# Substitutions in a minibinder against a Catenulispora polyketide cyclase/dehydrase

Target sequence: MWDYEFSATAEVTPHAVWTLWADPLGWHAWNDGVGEVELHGPFAAGTAFTMTPPGEDTIHMTITEVVPNQAWIDVCEVPGMLITTHHLIEDLGGGRTKVTYRTEITGEAADEVGPEIGPQICADFPDVVTKLLAVAASA

Starting minibinder, 66 residues: VKYKKSNKPAPPSVKAYVEWLYREYGGPGEEEIDGLETEDDVVKLLERKGNPEALEAYEIFIQRFR

Backbone model:
Amino acid sequence: MWDYEFSATAEVTPHAVWTLWADPLGWHAWNDGVGEVELHGPFAAGTAFTMTPPGEDTIHMTITEVVPNQAWIDVCEVPGMLITTHHLIEDLGGGRTKVTYRTEITGEAADEVGPEIGPQICADFPDVVTKLLAVAASA
Amino acid sequence: VKYKKSNKPAPPSVKAYVEWLYREYGGPGEEEIDGLETEDDVVKLLERKGNPEALEAYEIFIQRFR
Repeated sequence: MWDYEFSATAEVTPHAVWTLWADPLGWHAWNDGVGEVELHGPFAAGTAFTMTPPGEDTIHMTITEVVPNQAWIDVCEVPGMLITTHHLIEDLGGGRTKVTYRTEITGEAADEVGPEIGPQICADFPDVVTKLLAVAASA
Repeated sequence: VKYKKSNKPAPPSVKAYVEWLYREYGGPGEEEIDGLETEDDVVKLLERKGNPEALEAYEIFIQRFR
């Protein structure tokens, strides 16, 4: 298994963060890696979606879980590997919220291929989480 | 899709996946994979070696990460 996570906190509500996640057409406002996003259905479990970063290849994923104001999870599956990304909200009380992005790479190829692909998948997590919280705070 | 990477360097993740495929399904040695310079070279190798399971798995991998 290969894994990575990044977390940050800010004086924002869980709902303020959730509103930004539940609006894929607006993701480009806080995620520089999102050039185009396309959902083949609602923001809900079972929906396939793609992201095409500017000048990069398209990434294909499926949403597996959506828990309003708390979490959503997506997966990318290929022979030998499953890449699971968790997007988590923790209400810290007192008007503060912790956001975590966590990716896990599992399967028979994960030990060999995970170290080569995982860092590229997760490289922008600190920037994305920081900008997400900044935009949520200015709403 | 295959043309998008024909003259670009094969990234380390692609080479690692091809190495795993050939250990899993049989195929060329590590030295032959290390010599691949572009993604088009990878496709040509997979087509030339005639391992249909490895080629199918590679096509799924590229489709998911392209």

The target was a polyketide cyclase/dehydrase from Catenulispora. Its binding site had a hydrophobic centre, formed by strand residues I59, C76, V78, M81 and I83, the loop at P79 and G80, and helix residues V113, I117 and I121. Acidic residues lined the rim: E56 and D57 in one loop, and E108, E112 and E116 in and just before the helix.

The binder met this surface with helices 1 and 4 and neighbouring loops. All structures and binding changes described here were predicted by computer, not measured at the bench.

## F61L/R64G

F61L/R64G caused a large predicted loss of affinity relative to the start. In binder helix 4, F61 had rested against target M81 and I117, while R64 had lain along C76 and V78 and hydrogen-bonded to the E77 backbone. The mutant could not be placed reliably on the target. Both substitutions removed packing surface, and glycine may also have loosened the helix.

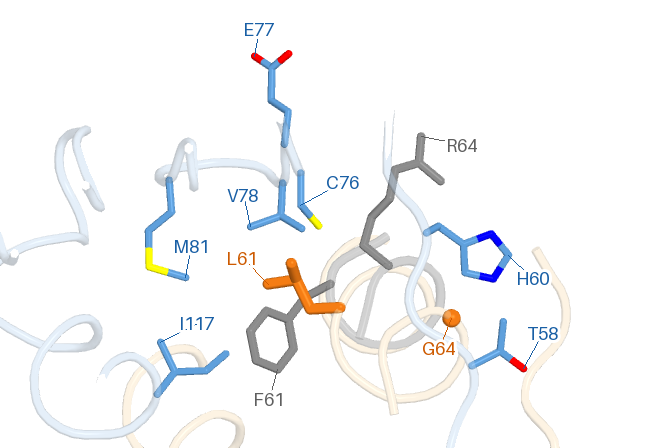
F61L/R64G laid onto the earlier pose, with old side chains gray, new ones orange, and target T58, H60, C76, E77, V78, M81 and I117 blue. Here and below, any dashes link polar atoms that lie close in one sampled model; the text goes by what most predictions agree on, which may be fewer bonds.

## K4H/S13M/Y17L

The K4H/S13M/Y17L mutant was predicted to bind far more weakly than the start. Binder K4 had formed a salt bridge with target D57, and S13 had touched E116. Y17 had contacted target M81 and V113 and hydrogen-bonded to the P79 backbone, which a leucine side chain cannot do. No dependable binding mode emerged, and the three effects could not be separated.

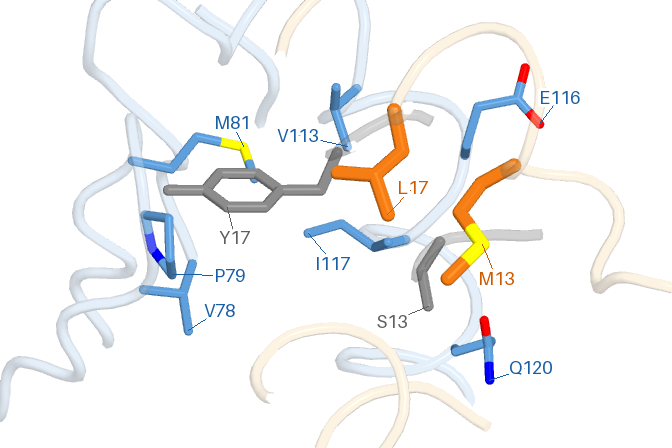
S13M and Y17L beside target V78, P79, M81, V113, E116, I117 and Q120.

## K4R/Y17W

K4R/Y17W was expected to reduce affinity sharply, so the starting design was kept. The mutant's position on the target was uncertain. Arginine preserved the charge that had paired with target D57, so suspicion fell on tryptophan, which is bulkier than tyrosine and lacks its hydroxyl.

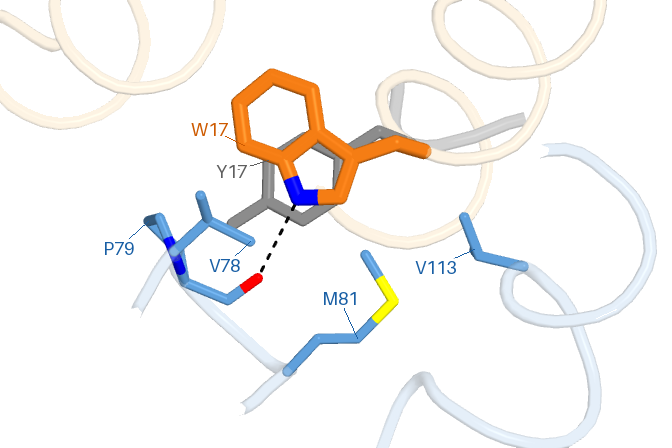
Y17W with target V78, P79, M81 and V113.

## P11K/E19R

P11K/E19R gave a predicted gain and became the best design so far. Neither original residue had contacted the target consistently, nor did the new K11. R19, in helix 1, formed a salt bridge with target E112, and binder K8 gained one with D57. Both substitutions made the binder more positive, which plausibly suited the acidic rim.

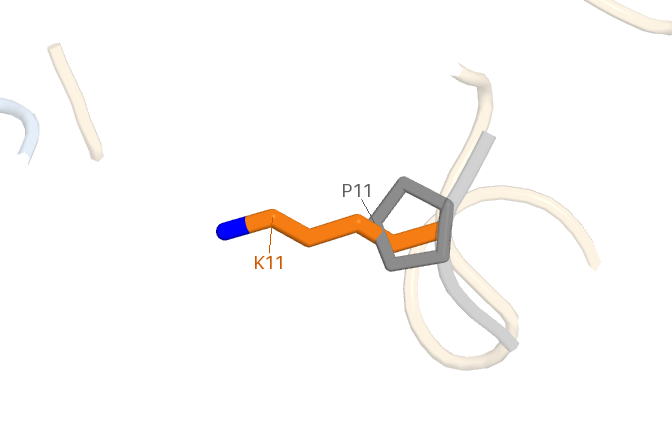
P11K, with no target residue near enough to be drawn.

## S13R/A16N/R19Y

With S13R/A16N/R19Y, binding was predicted to be weaker than in the best design so far. Y19 gave up the salt bridge to target E112, and R13 kept serine's contact with E116 but not I117. The small A16 had fitted against target E112, V113 and E116, which asparagine only grazed. Lost charge pairing and looser packing may both have contributed.

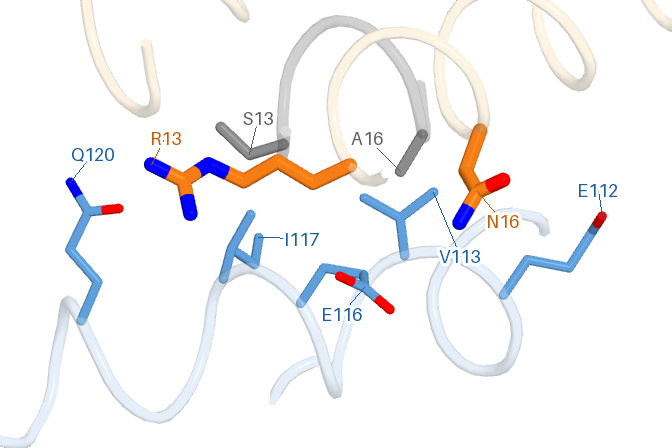
S13R and A16N near target E112, V113, E116, I117 and Q120.

## P12G/Y17R/F65R

A large predicted loss followed P12G/Y17R/F65R, which yielded no trustworthy complex. Binder P12 had hardly reached the target, but Y17 had engaged V78, P79 and V113, and F65 had covered C76, I83 and I117. Charged arginines were probably poor replacements for two rings on this nonpolar surface.

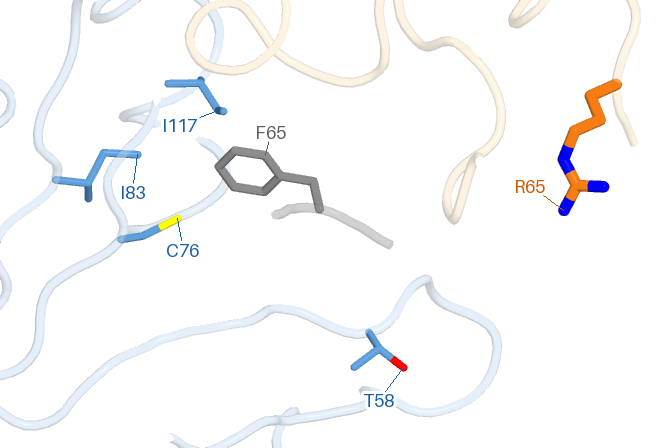
F65R laid onto the earlier pose, with target T58, C76, I83 and I117.

## I60L/R64L

I60L/R64L left predicted affinity about the same and was not kept. Binder residue 60 traded target P79 for V78. L64 lost arginine's hydrogen bonds to the backbones of target H60 and E77 and settled against I59 and C76, so nonpolar packing may have offset the missing polar contacts.

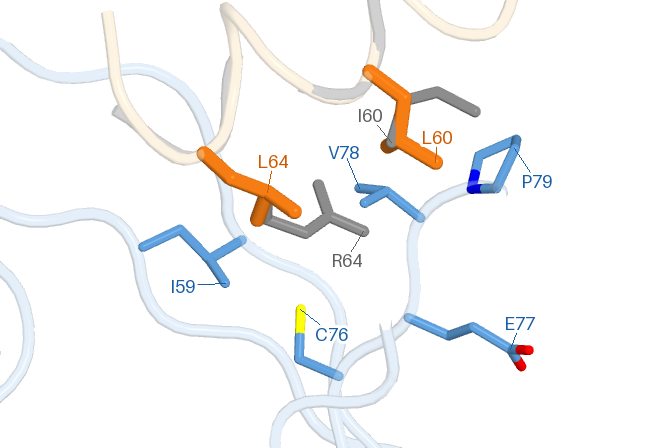
I60L/R64L with target I59, C76, E77, V78 and P79, the old binder laid onto the new pose.

## K8R/Y22F

K8R/Y22F was predicted to bind more tightly and was carried forward. In the loop, R8 retained the salt bridge to target D57, and binder R66 now formed one there too. Residue 22 in helix 1 had no lasting target contact before or after. Arginine's broad charged group may have held D57 better, though an indirect effect of F22 could not be excluded.

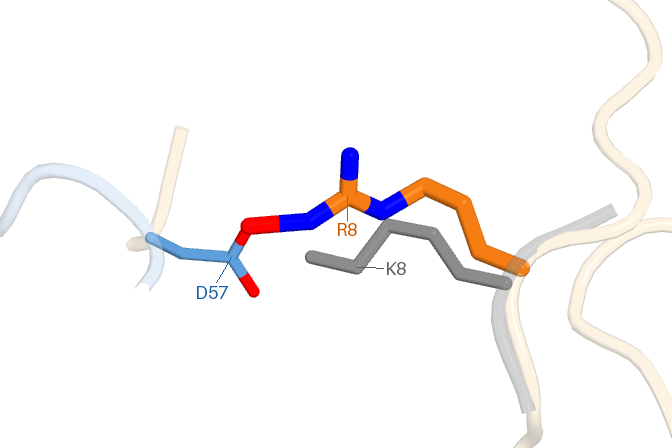
K8R and target D57.

## F65Q/R66Y

F65Q/R66Y made no appreciable difference to predicted binding and was set aside. F65 had leaned on target I59 and I117, which glutamine merely brushed. Y66 surrendered the D57 salt bridge but reached target I59, C76, I83 and I121. One aromatic ring apparently stood in for another.

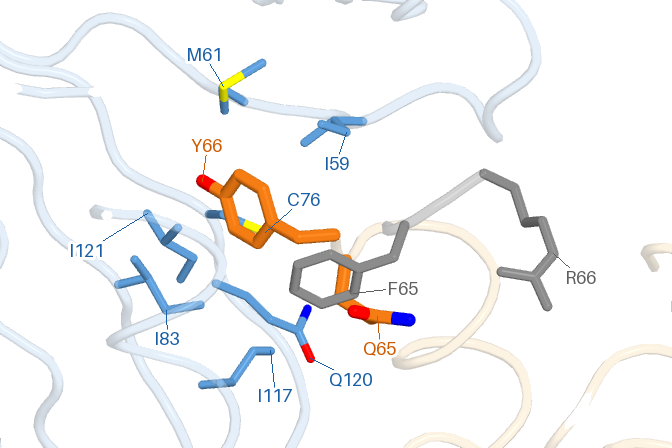
F65Q/R66Y with target I59, M61, C76, I83, I117, Q120 and I121, the old binder laid onto the new pose.

## E24H/F65T

Predicted affinity held steady with E24H/F65T, and neither substitution was retained. H24 removed a negative charge from beside target E108, while T65 kept contact with I117 but lost I59. Either both effects were small or they cancelled.

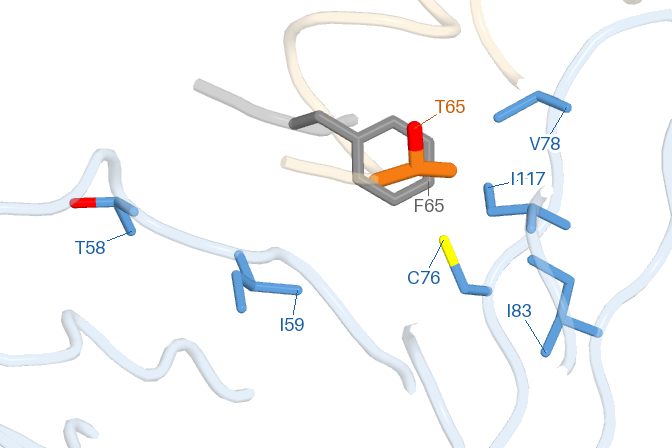
F65T among target T58, I59, C76, V78, I83 and I117.

## S13Q/Q63S/R64V

S13Q/Q63S/R64V was expected to bind about as well as the best design so far, which stayed in place. Q13 added a hydrogen bond to target Q120, and S63 met D57. V64 still contacted target C76 and V78 but lacked arginine's hydrogen bonds, and binder R8 lost its salt bridge. The exchanges seemed to balance.

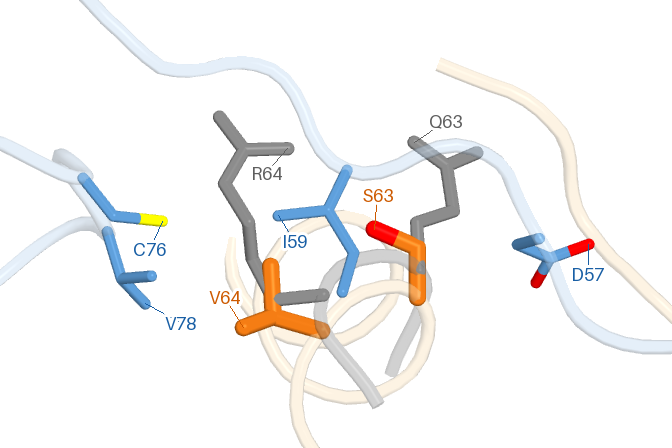
Q63S and R64V with target D57, I59, C76 and V78, the old binder laid onto the new pose.

## P12I/R19K/R64L

P12I/R19K/R64L was expected to enhance affinity and became the best design so far. Where proline had only skimmed target E116, I12 reached from its loop to I117 and Q120. L64 lay against target I59 and C76, K19 lost the bridge to E112, and binder R8 gained a hydrogen bond to the G55 backbone. R64L had been neutral alongside I60L, making the hydrophobic contact of I12 an attractive explanation, though it was not tested alone.

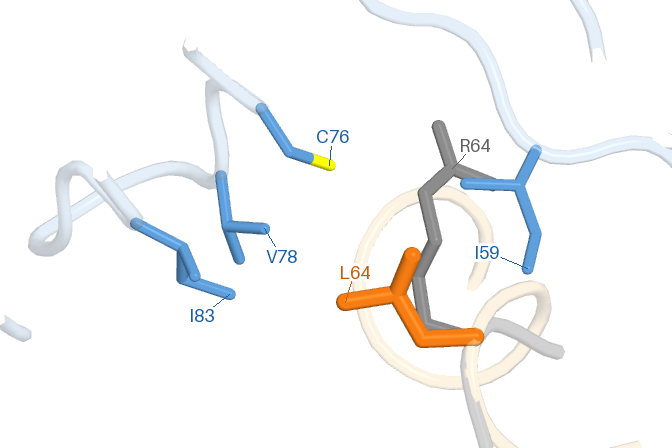
R64L with target I59, C76, V78 and I83, the old binder laid onto the new pose.

## V1M/E24K/Q63K

V1M/E24K/Q63K brought neither a predicted gain nor a loss and was not adopted. K24 turned a like-charge pairing with target E108 into a salt bridge, K63 stayed against D57, and M1 made no regular contact. Binder R8 lost its bond to G55. A new salt bridge can yield little, perhaps because both charges must shed water to pair.

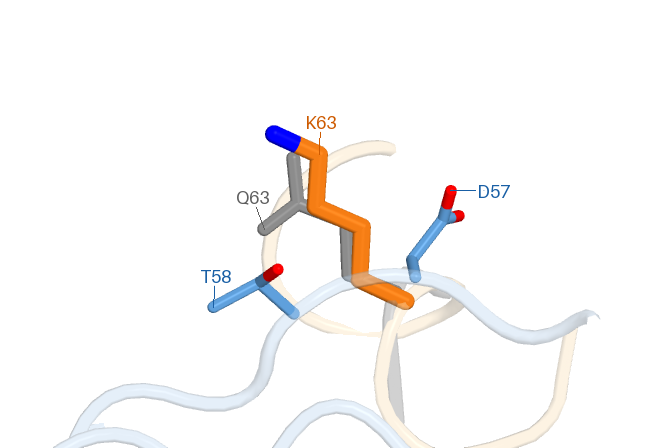
Q63K beside target D57 and T58.

## I12Y/Y17V

The I12Y/Y17V mutant was predicted to bind much more weakly, and its placement was unreliable. Valine could not supply the hydrogen bond from Y17 to the target P79 backbone and was probably too short to span V78, M81 and V113. Y12 may also have been too large for isoleucine's place against target I117 and Q120.

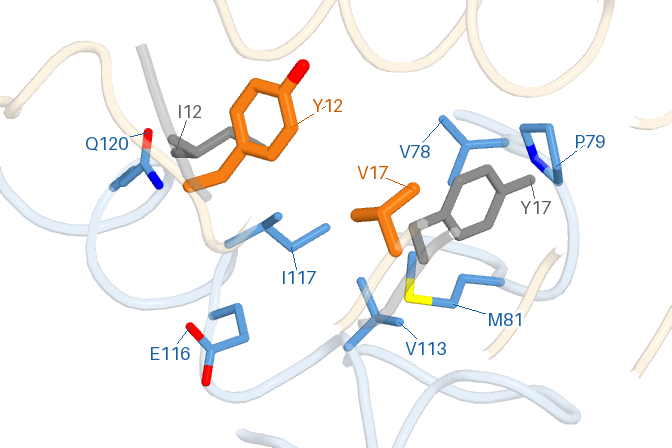
I12Y/Y17V with target V78, P79, M81, V113, E116, I117 and Q120.

## K19R/D40N

K19R/D40N produced a large predicted loss. Residue 19 only grazed target E112 in either form, and residue 40, in helix 3, had no persistent target contact. Elsewhere, binder R8, I12 and L64 lost contacts with target G55, Q120 and C76, respectively. The contacts at the substituted positions did not explain the drop.

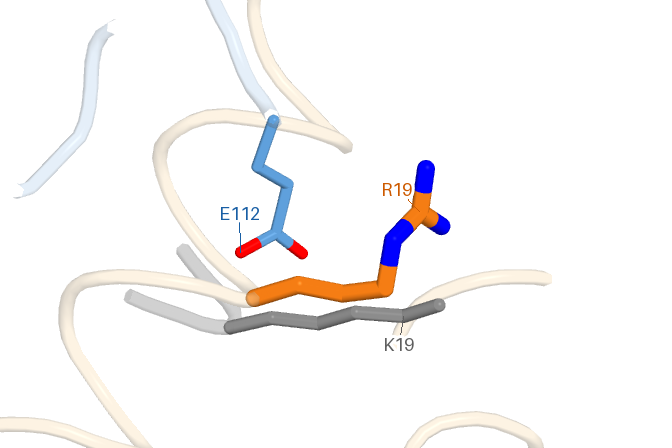
K19R and target E112.

## K5Y/A16R

K5Y/A16R was expected to reduce affinity. Loop residue 5 remained uninvolved, while R16 exchanged alanine's contact with target V113 for a salt bridge to E116. The binder shifted, and its R8 and R66 lost bonds to target G55 and D57, respectively. Together with the mutant containing A16N, this suggested limited room at position 16.

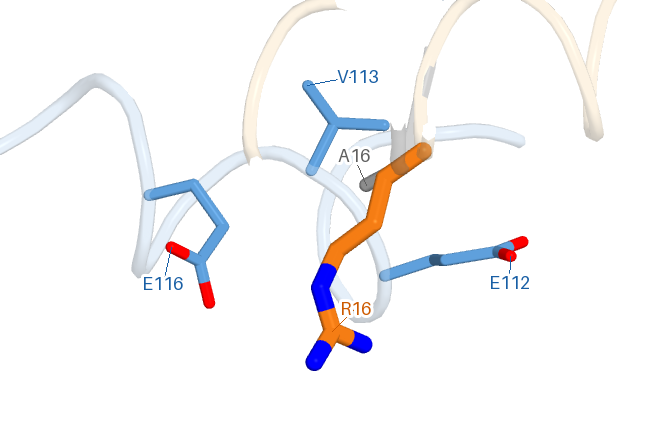
A16R with target E112, V113 and E116.

## K11S/Q63N

Predicted affinity fell steeply with K11S/Q63N. Although K11 had lacked a partner when introduced, it formed a salt bridge with target E56 in the best design so far, and serine lost this. N63 still touched target D57, so the missing lysine was the likelier cause, although contacts at binder R8, I12 and A16 also slipped.

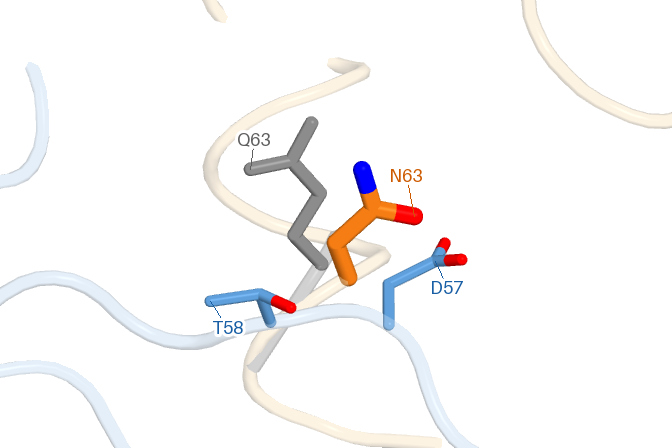
Q63N next to target D57 and T58.

## V1M/I12P/Q63A

V1M/I12P/Q63A led to a predicted loss. Proline at binder position 12 gave up target I117 and Q120 for a glancing contact with E116. M1 found no partner and A63 remained against target D57, which pointed again, without proof, to the value of I12.

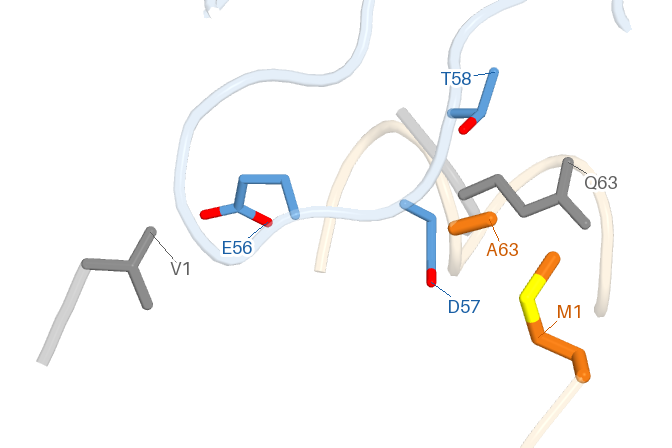
V1M and Q63A, with target E56, D57 and T58.

## The final design

The best design overall came from the P12I/R19K/R64L mutant. Relative to the start it carried K8R/P11K/P12I/E19K/Y22F/R64L, and it was predicted to bind far more tightly, with a confidently modelled interface.

Final sequence: VKYKKSNRPAKISVKAYVKWLFREYGGPGEEEIDGLETEDDVVKLLERKGNPEALEAYEIFIQLFR

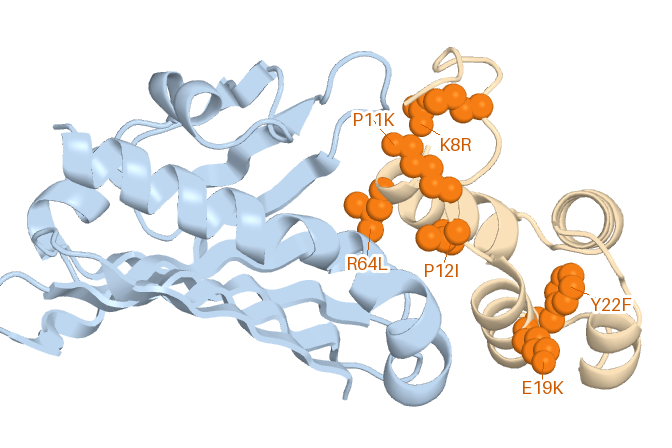
The final complex, with the target pale blue, the binder pale orange and side chains that differ from the start as orange spheres.

## What this target wants from a binder

The predictions favored aromatic and aliphatic side chains over the site's centre. Binder Y17 and F61 covered target V78, M81 and V113, W20 lay over P79 and G80, I12 reached I117, and a small A16 fitted against V113. Positions 64 and 65 contributed packing but tolerated several replacements.

At the rim, the predictions favored positive charge: binder R8 and R66 at target D57, K11 at E56, and R23 at E112. Additional salt bridges did not automatically help.

They argued against enlarging A16, removing K11, returning position 12 to proline, or making the paired changes F61L/R64G or K19R/D40N. Every mutant that replaced Y17 suffered a large predicted loss. Although each carried other substitutions too, this favored keeping a tyrosine there, able both to cover the hydrophobic centre and to hydrogen-bond to the target P79 backbone.